The starting design is a 114-residue nanobody modelled against a helical face of its target, 2-amino-4-hydroxy-6-hydroxymethyldihydropteridine diphosphokinase from Prevotella. All structures here are computer-generated, and the effects on binding are predicted from them rather than measured.

Target sequence: MHDILIAIGTNVIADRIRFVEVYLEQCFENVRFTQIIPTEPIGERFKGKQFFNAVMAGNTNMAMSEVEEQLKRIEQLAGNTLDKRNMGVVEADIDLLMYDDVKLHEKDWQRSYIKELVEELRVKKLKKELKELKKELKELRS

Starting nanobody: QVQLVESGGGLVQAGGSLRLSCAASGSISDFKSNGWYRQAPGKQRELVAAINREGIIPYADSVKGRFTLSRDNAKNTVYLQMNSLKPEDTAVYYCNVRLDKLYWGQGTQVTVSS

A model of the two together, with the target as the first chain:
Amino acid sequence: MHDILIAIGTNVIADRIRFVEVYLEQCFENVRFTQIIPTEPIGERFKGKQFFNAVMAGNTNMAMSEVEEQLKRIEQLAGNTLDKRNMGVVEADIDLLMYDDVKLHEKDWQRSYIKELVEELRVKKLKKELKELKKELKELRS
Amino acid sequence: QVQLVESGGGLVQAGGSLRLSCAASGSISDFKSNGWYRQAPGKQRELVAAINREGIIPYADSVKGRFTLSRDNAKNTVYLQMNSLKPEDTAVYYCNVRLDKLYWGQGTQVTVSS
């Protein structure tokens, strides 16, 4: 079982990310999603278009290349086309950020929203682990 | 563990309708998601529609406006209503459910004649 982080972005409506999340839940195991946050567009083509982003953590038995193929298929299911992107419309951008200890799309890791969303997942994981440890200690004291 | 029984497939003329059913052995309110896929001869299996616990239902572009996914928790059944069927919709249709892993049905044949 491999650990993965996946970035999701859109410039149409925030709820497009929620649709993508359903597709991701079908493909991957133990999925956890961040909040959806508004972000600023990058590039002249997208000027004036509000972006929204989220990050997913999850698990898979797929190899890295198989994960990338599935993400491409999900982008297509979400309605991405070259024509739409050339007109500045991004229905869904879905990128593999990390596969086990391997970081991908290194430029994305420098973006403040990526750092913010990845930190959200880290904090949620630590809070869950603390809750589980407290439960185990309570059961041992009984 | 989880068993899925698909029904409702068959032969129909273009423009017609079919309703597929996927009955589950466990409570469907416990599943993280349910999905419908299809596979035409010589093609890869593709997602048609899925639903999560919150009731969010994305559809493939090729079926939007024609297909409707619904869920009946009391009957532990997920449905796919397929209207305005086209020959391109001809495929074996599979349902699945996500719990800890994906569980799949055996599939039901849908054939749309011109």
């Amino acid at each position: 079982m491999h650990d993965i982080l996946i970035a999701i972005g859109t410039n149409v409506i925030a709820d497009r990310i929620r649709f993508v999340e359903v597709y991701l839940e079908q493909c991957f195991e133990n999925v956890r999603f961040t909040q959806i946050i508004p972000t600023e567009p990058i590039g002249e083509r997208f000027k004036g278009k509000q972006f929204f982003n989220a990050v997913m953590a999850g698990n898979t038995n797929m190899a890295m290349s198989e994960v990338e193929e599935q993400l491409k298929r999900i982008e297509q299911l979400a309605g991405n086309t070259l024509d739409k992107r050339n007109m500045g419309v991004v229905e869904a951008d879905i990128d593999l950020l990390m596969y086990d200890d391997v970081k991908l799309h290194e430029k994305d890791w420098q973006r403040s929203y990526i750092k913010e969303l990845v930190e959200e997942l880290r904090v949620k994981k630590l809070k869950k682990e603390l809750k589980e440890l407290k439960k185990e200690l309570k059961e041992l004291r009984s | 563990q989880v068993q899925l029984v698909e029904s409702g497939g068959g032969l129909v003329q273009a423009g017609g309708s079919l309703r597929l059913s996927c009955a589950a052995s466990g409570s469907i309110s416990d599943f993280k998601s349910n999905g419908w896929y299809r596979q035409a001869p010589g093609k890869q299996r593709e997602l048609v529609a899925a639903i999560n616990r919150e009731g969010i239902i994305p559809y493939a572009d090729s079926v939007k406006g024609r297909f409707t996914l619904s869920r009946d928790n009391a009957k532990n059944t997920v449905y796919l209503q397929m209207n305005s069927l086209k020959p391109e919709d001809t495929a074996v249709y599979y349902c699945n459910v996500r719990l800890d892993k994906l569980y799949w049905g055996q599939g039901t044949q849908v054939t749309v004649s011109s």

Numbering runs sequentially along each chain, without an antibody scheme. The binder's S33 (CDR1), Y37 (framework) and N96 (CDR3) hydrogen-bond to target Q26, while R98 (CDR3) bonds to the nearby backbone. In CDR2, I56 and P58 cover target F19 and V22, and E54 forms a salt bridge with target R18. Framework L47 rests against target Y23 and L77.

Each round makes replacements in the binder and compares the result with the working design, the best one up to that point.

What is K32P+N34H predicted to do to target engagement? Probably nothing, so the starting design stays. These CDR1 positions only graze target E25 and Q26, before and after, which may explain the tolerance.

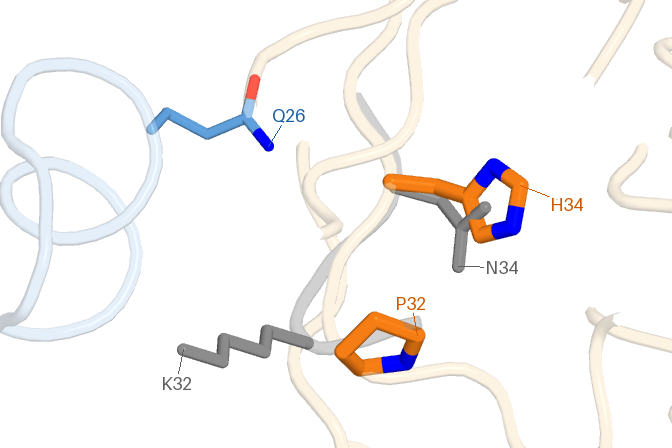
K32P+N34H near target Q26, with old side chains in gray, new ones in orange and target residues in blue. These views use one predicted model apiece and draw its polar contacts as dashes; the text counts only contacts that most of the models share.

Would N34P+I51E be expected to bind more weakly than the working design, or more strongly? More weakly, most likely. Both positions lose their faint contact, and the binder repositions, giving up the hydrogen bonds from S33 to target Q26 and Q44 to target R73. A proline in CDR1 or a charge at the base of CDR2 could disturb the loops' support.

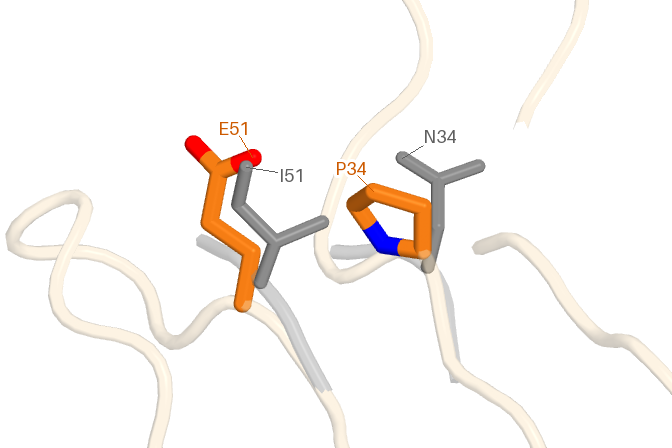
N34P+I51E, with the old binder overlaid on the new pose and no target residue near enough to draw.

Does A50F+D100H disrupt association with the target? Yes, severely in the prediction, which finds no reliable arrangement for the pair. The small A50 in CDR2 sits against target Q26, where a phenyl ring may not fit, although the CDR3 replacement could also contribute.

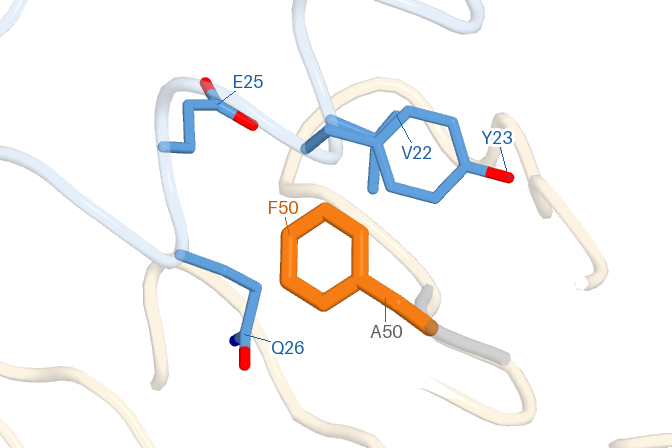
A50F, overlaid on the earlier design's pose, with target V22, Y23, E25 and Q26.

Should E54R+D100N raise or lower predicted binding? Raise it, most likely, and this becomes the working design. Surprisingly, position 54 trades its salt bridge with target R18 for contact between like charges. N100 still only brushes target E29, while N52 gains a hydrogen bond to target E25. Removing negative charge near the target's glutamates may help, but neither replacement can take sole credit.

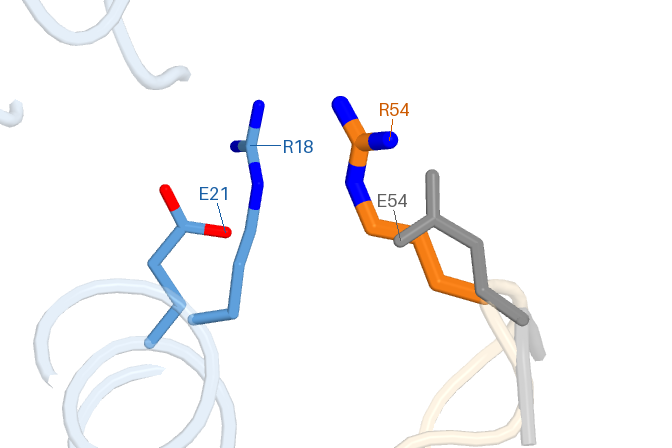
E54R beside target R18 and E21.

If only improved binders are kept, does N34S+N100M qualify? It doesn't, as predicted binding is flat. Both positions stay at the fringe, skimming target Q26 and E29, and methionine finds no new surface to cover.

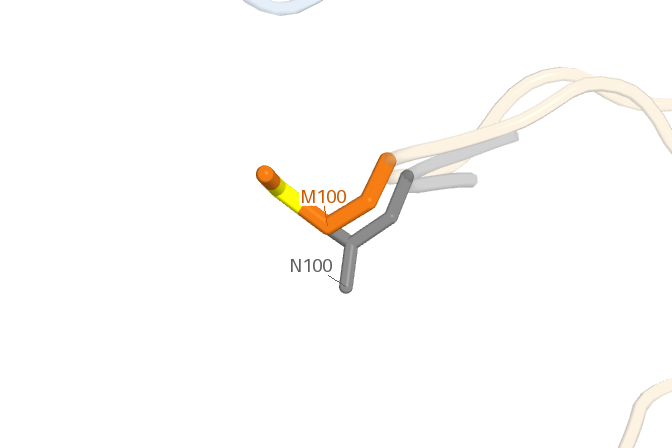
N100M, with no target residue close enough to show.

What should Y59N+N100H do to modelled engagement? Probably weaken it greatly. Neither old side chain has much target contact, yet the binder moves, separating S33 and A50 from target Q26 and N52 from target V22. The ring of Y59 may support CDR2 from within the binder.

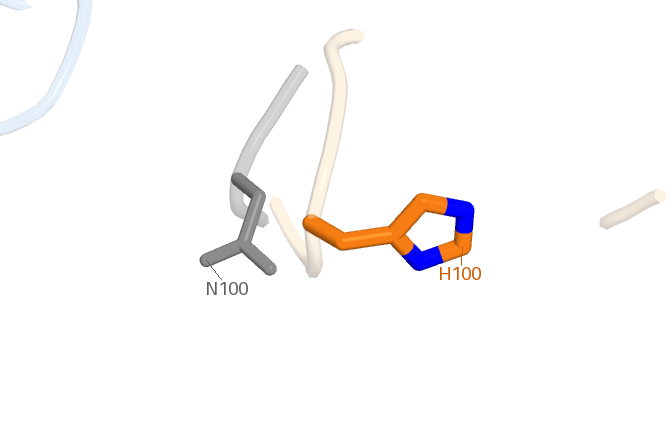
N100H, with no target residue within drawing range.

Is R54Y+N100R expected to be a weaker or a stronger binder? Much weaker, most likely, and the model cannot place it with confidence. The pair removes the arginine lying along target R18 and adds one at the CDR3 fringe near target E29. Without a dependable structure, the cause stays open.

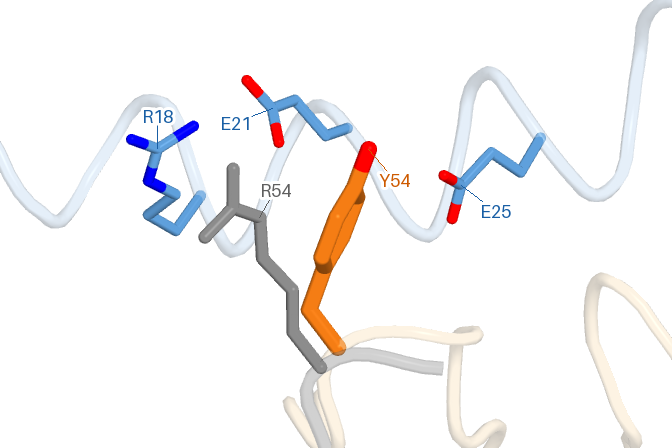
R54Y, superimposed on the earlier design's pose, with target R18, E21 and E25.

Does S33T+R54D interfere with association? Yes, it is predicted to weaken it. T33 keeps the hydrogen bond to target Q26 and adds contact with target E25 and Q26. D54 restores a salt bridge to target R18, but N52 loses its bond to target E25. As in round 4, the variant with an acid at 54 fares worse, suggesting that the neighbouring glutamates matter more than that bridge.

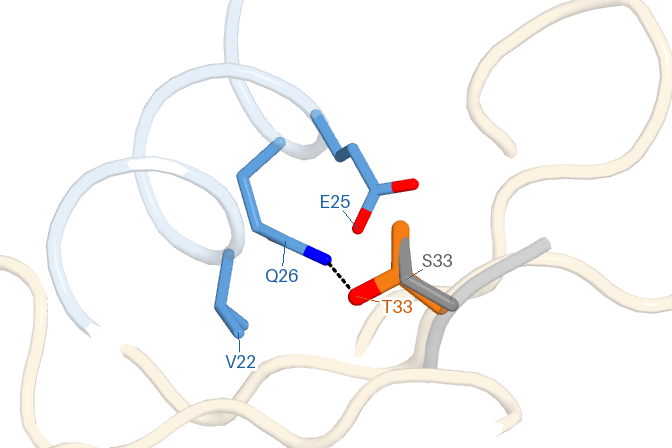
S33T with target V22, E25 and Q26.

Would F31I+I56T be expected to raise or lower binding? Raise it, most likely, so both are carried forward. Position 31 in CDR1 has no lasting target contact in either form. The smaller, more polar T56 covers target R18, F19 and V22 just as isoleucine does. The contacts do not explain the gain.

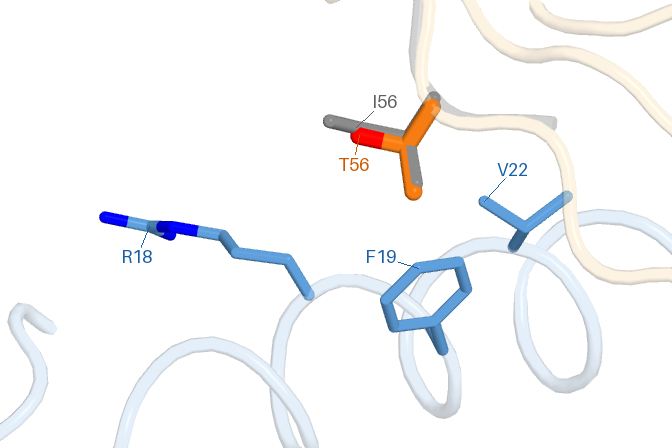
I56T against target R18, F19 and V22.

Does S33M+N52A earn a place as an improvement? It doesn't, since predicted binding falls sharply. M33 lies against target V22 and E25 but cannot keep serine's hydrogen bond to Q26, and A52 gives up the bond to target E25. The binder shifts, drawing T56 off target F19 and V22. The new nonpolar contact apparently does not make up for these combined losses.

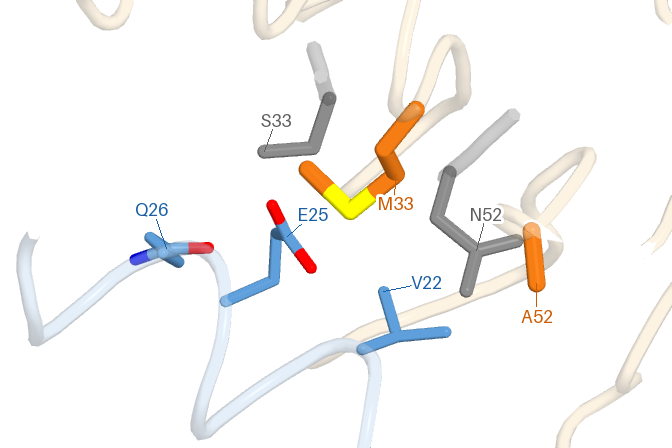
S33M+N52A with target V22, E25 and Q26.

How is engagement expected to respond to G35Q+N52H? It probably becomes much weaker. Q35 in CDR1 gains a hydrogen bond to target Q26, and H52 bonds to target E21 in place of E25. However, the binder is displaced, and S33 and A50 lose their hold on target Q26. The larger side chains may make their new bonds at the expense of the overall fit.

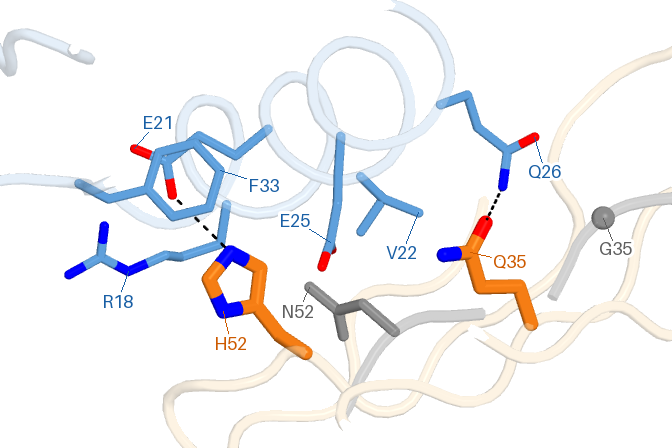
G35Q+N52H among target R18, E21, V22, E25, Q26 and F33.

Is P58L+N100Y predicted to bind less tightly or more tightly? Far less tightly, most likely. L58 meets target F19, V22 and Y23 as proline does, and Y100 remains peripheral, so the contacts leave the drop unexplained. Proline's rigid ring may help shape CDR2.

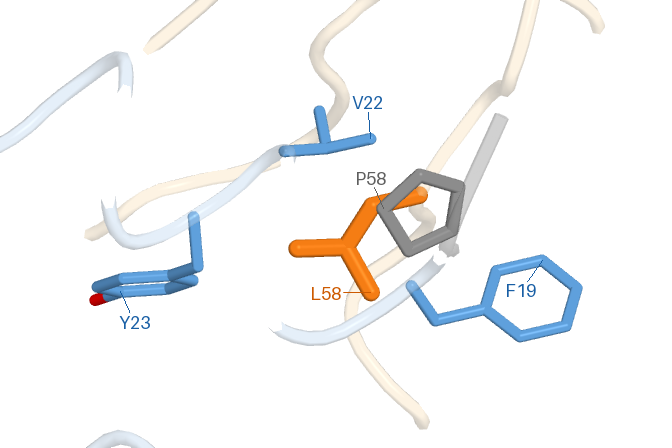
P58L beside target F19, V22 and Y23.

Does N96L+R98V disrupt association? Yes, badly, according to the prediction. L96 touches target Q26 but cannot hydrogen-bond through its side chain, and V98 loses arginine's bonds to the backbone of target E25 and Q26. New backbone bonds form elsewhere, but they do not seem to replace these polar CDR3 anchors.

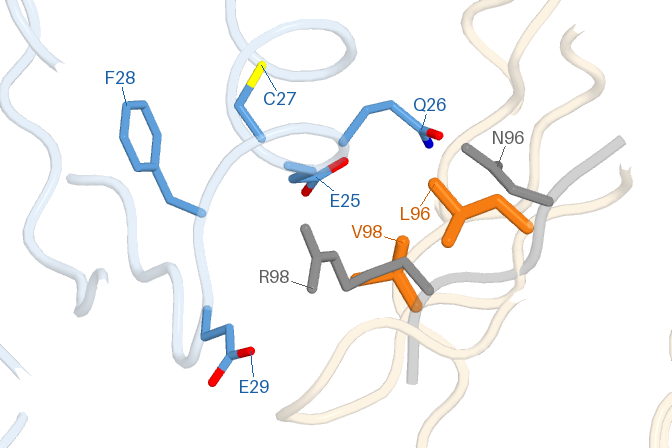
N96L+R98V along target E25 through E29.

Is S33T+I51F expected to move binding up or down? Up, most likely, making this the working design. T33 exchanges serine's bond to target Q26 for contact with target V22 and E25, while F51 has no steady contact of its own. The binder settles differently, with Y37 against target Y23 and Q26, and R53 and R54 forming salt bridges to target E25 and E21. T33 also appears in the lower-ranked variant of round 8, so its value may depend on its companions, perhaps with F51 reshaping CDR2 from inside.

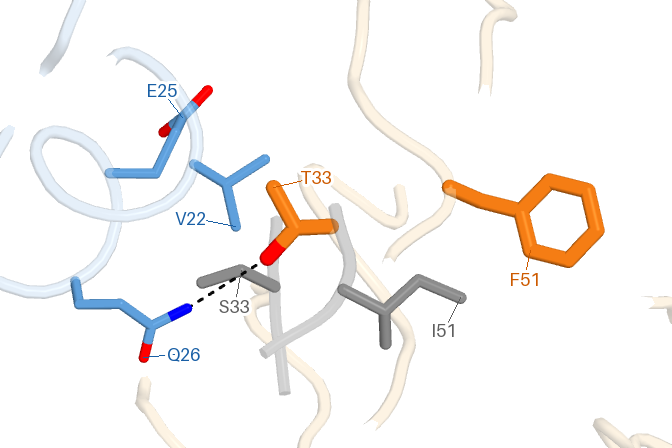
S33T+I51F with target V22, E25 and Q26.

Does T33N+Y59Q make the cut for better predicted binding? It doesn't, with a steep decline in the model. N33 loses threonine's snug contact with target V22 and E25, and Q59 no longer brushes target F19. P58 also leaves F19, and the salt bridge from binder D61 to target R16 breaks. Threonine's methyl group and tyrosine's ring may both help seat the binder.

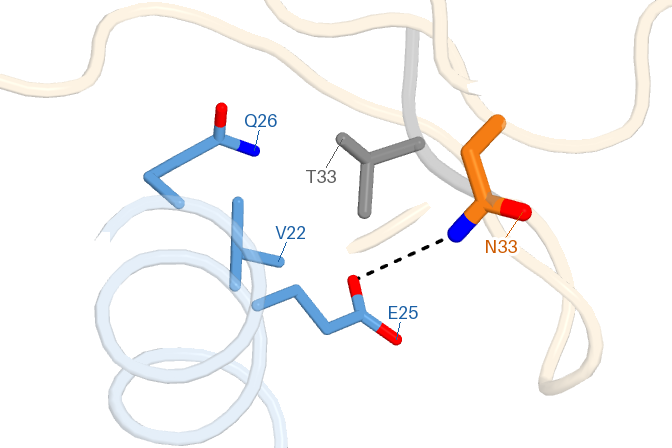
T33N near target V22, E25 and Q26.

What is the predicted consequence of R54Y+R98G for engagement? Probably a large loss. Y54 hydrogen-bonds to target R18 and E21, but gives up the salt bridge to E21 and the bond to the backbone of target T34. G98 loses both the salt bridge to target E29 and the bonds to the backbone of target E25 and F28. Long, positive side chains appear to suit these acidic sites.

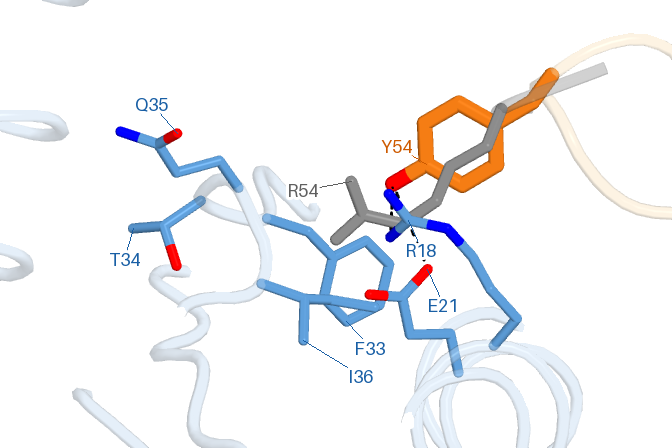
R54Y with target R18, E21 and F33 through I36.

Would Y59F+N96Q be expected to give weaker or stronger binding? Much weaker, most likely, though both replacements are conservative. F59 lacks tyrosine's hydroxyl and loses its light touch on target F19. Q96, one methylene longer than asparagine, no longer hydrogen-bonds to target Q26, and R53 loses its salt bridge to target E25. Side-chain length may be critical at 96.

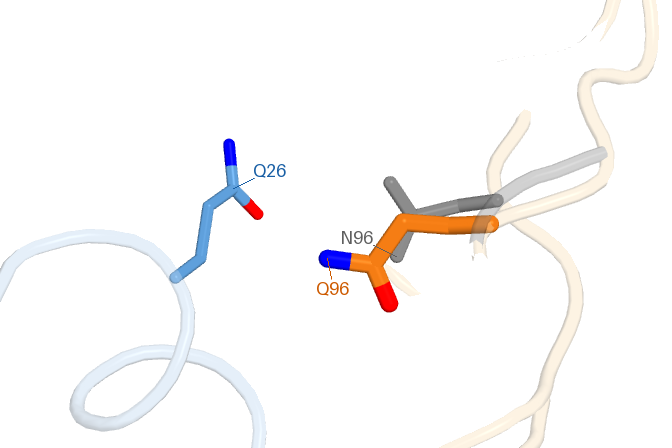
N96Q next to target Q26.

Does N52Y+P58E upset association? Yes, it is predicted to be far worse, with no trustworthy placement on the target. N52 lies lightly against target R18 and V22, where tyrosine may be too bulky. Glutamate at 58 would put a charge where proline meets target R18 and F19. Either could be responsible.

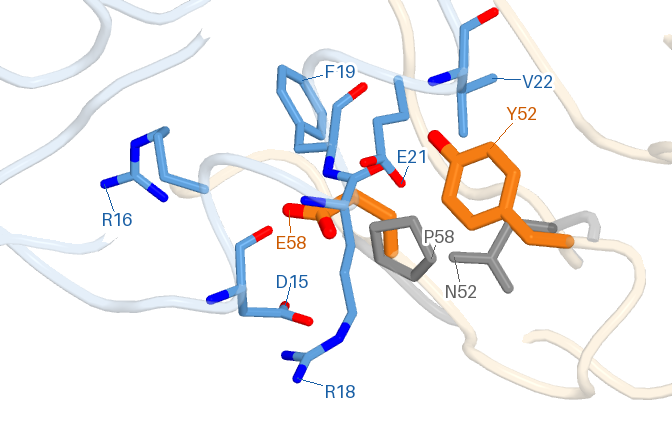
N52Y+P58E, overlaid on the earlier design's pose, with target D15, R16, R18, F19, E21 and V22.

The best design overall comes from round 14 and carries F31I+S33T+I51F+E54R+I56T+D100N. Its modelled interface is confident, and it is predicted to bind far better than the start.

Final nanobody: QVQLVESGGGLVQAGGSLRLSCAASGSISDIKTNGWYRQAPGKQRELVAAFNRRGTIPYADSVKGRFTLSRDNAKNTVYLQMNSLKPEDTAVYYCNVRLNKLYWGQGTQVTVSS

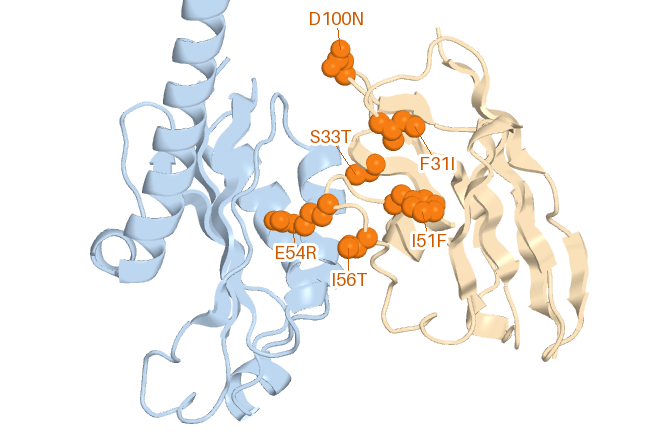
The whole final complex, with the target in pale blue, the binder in pale orange and side chains that differ from the start as orange spheres.

The predictions favor a binder that covers the target's hydrophobic F19, V22 and Y23 with compact side chains, here L47, A50, P58 and T33, helped by the ring of Y37. Target Q26 calls for well-placed hydrogen-bond partners, supplied by binder Y37 and N96. Around this centre, binder arginines at 53, 54 and 98 pair with target E25, E21 and E29 and also bond to the backbone, while binder D61 meets target R16.

Because replacements come in pairs, the cautions are inferences. The predictions favor keeping P58 and Y59, and they disfavor bulk at binder positions 35, 50 and 52, an acid or tyrosine at 54, and loss of the polar reach of N96 and R98. Fringe positions 32, 34 and 100 tolerate some changes, but extra contacts alone are no guide to better predicted binding.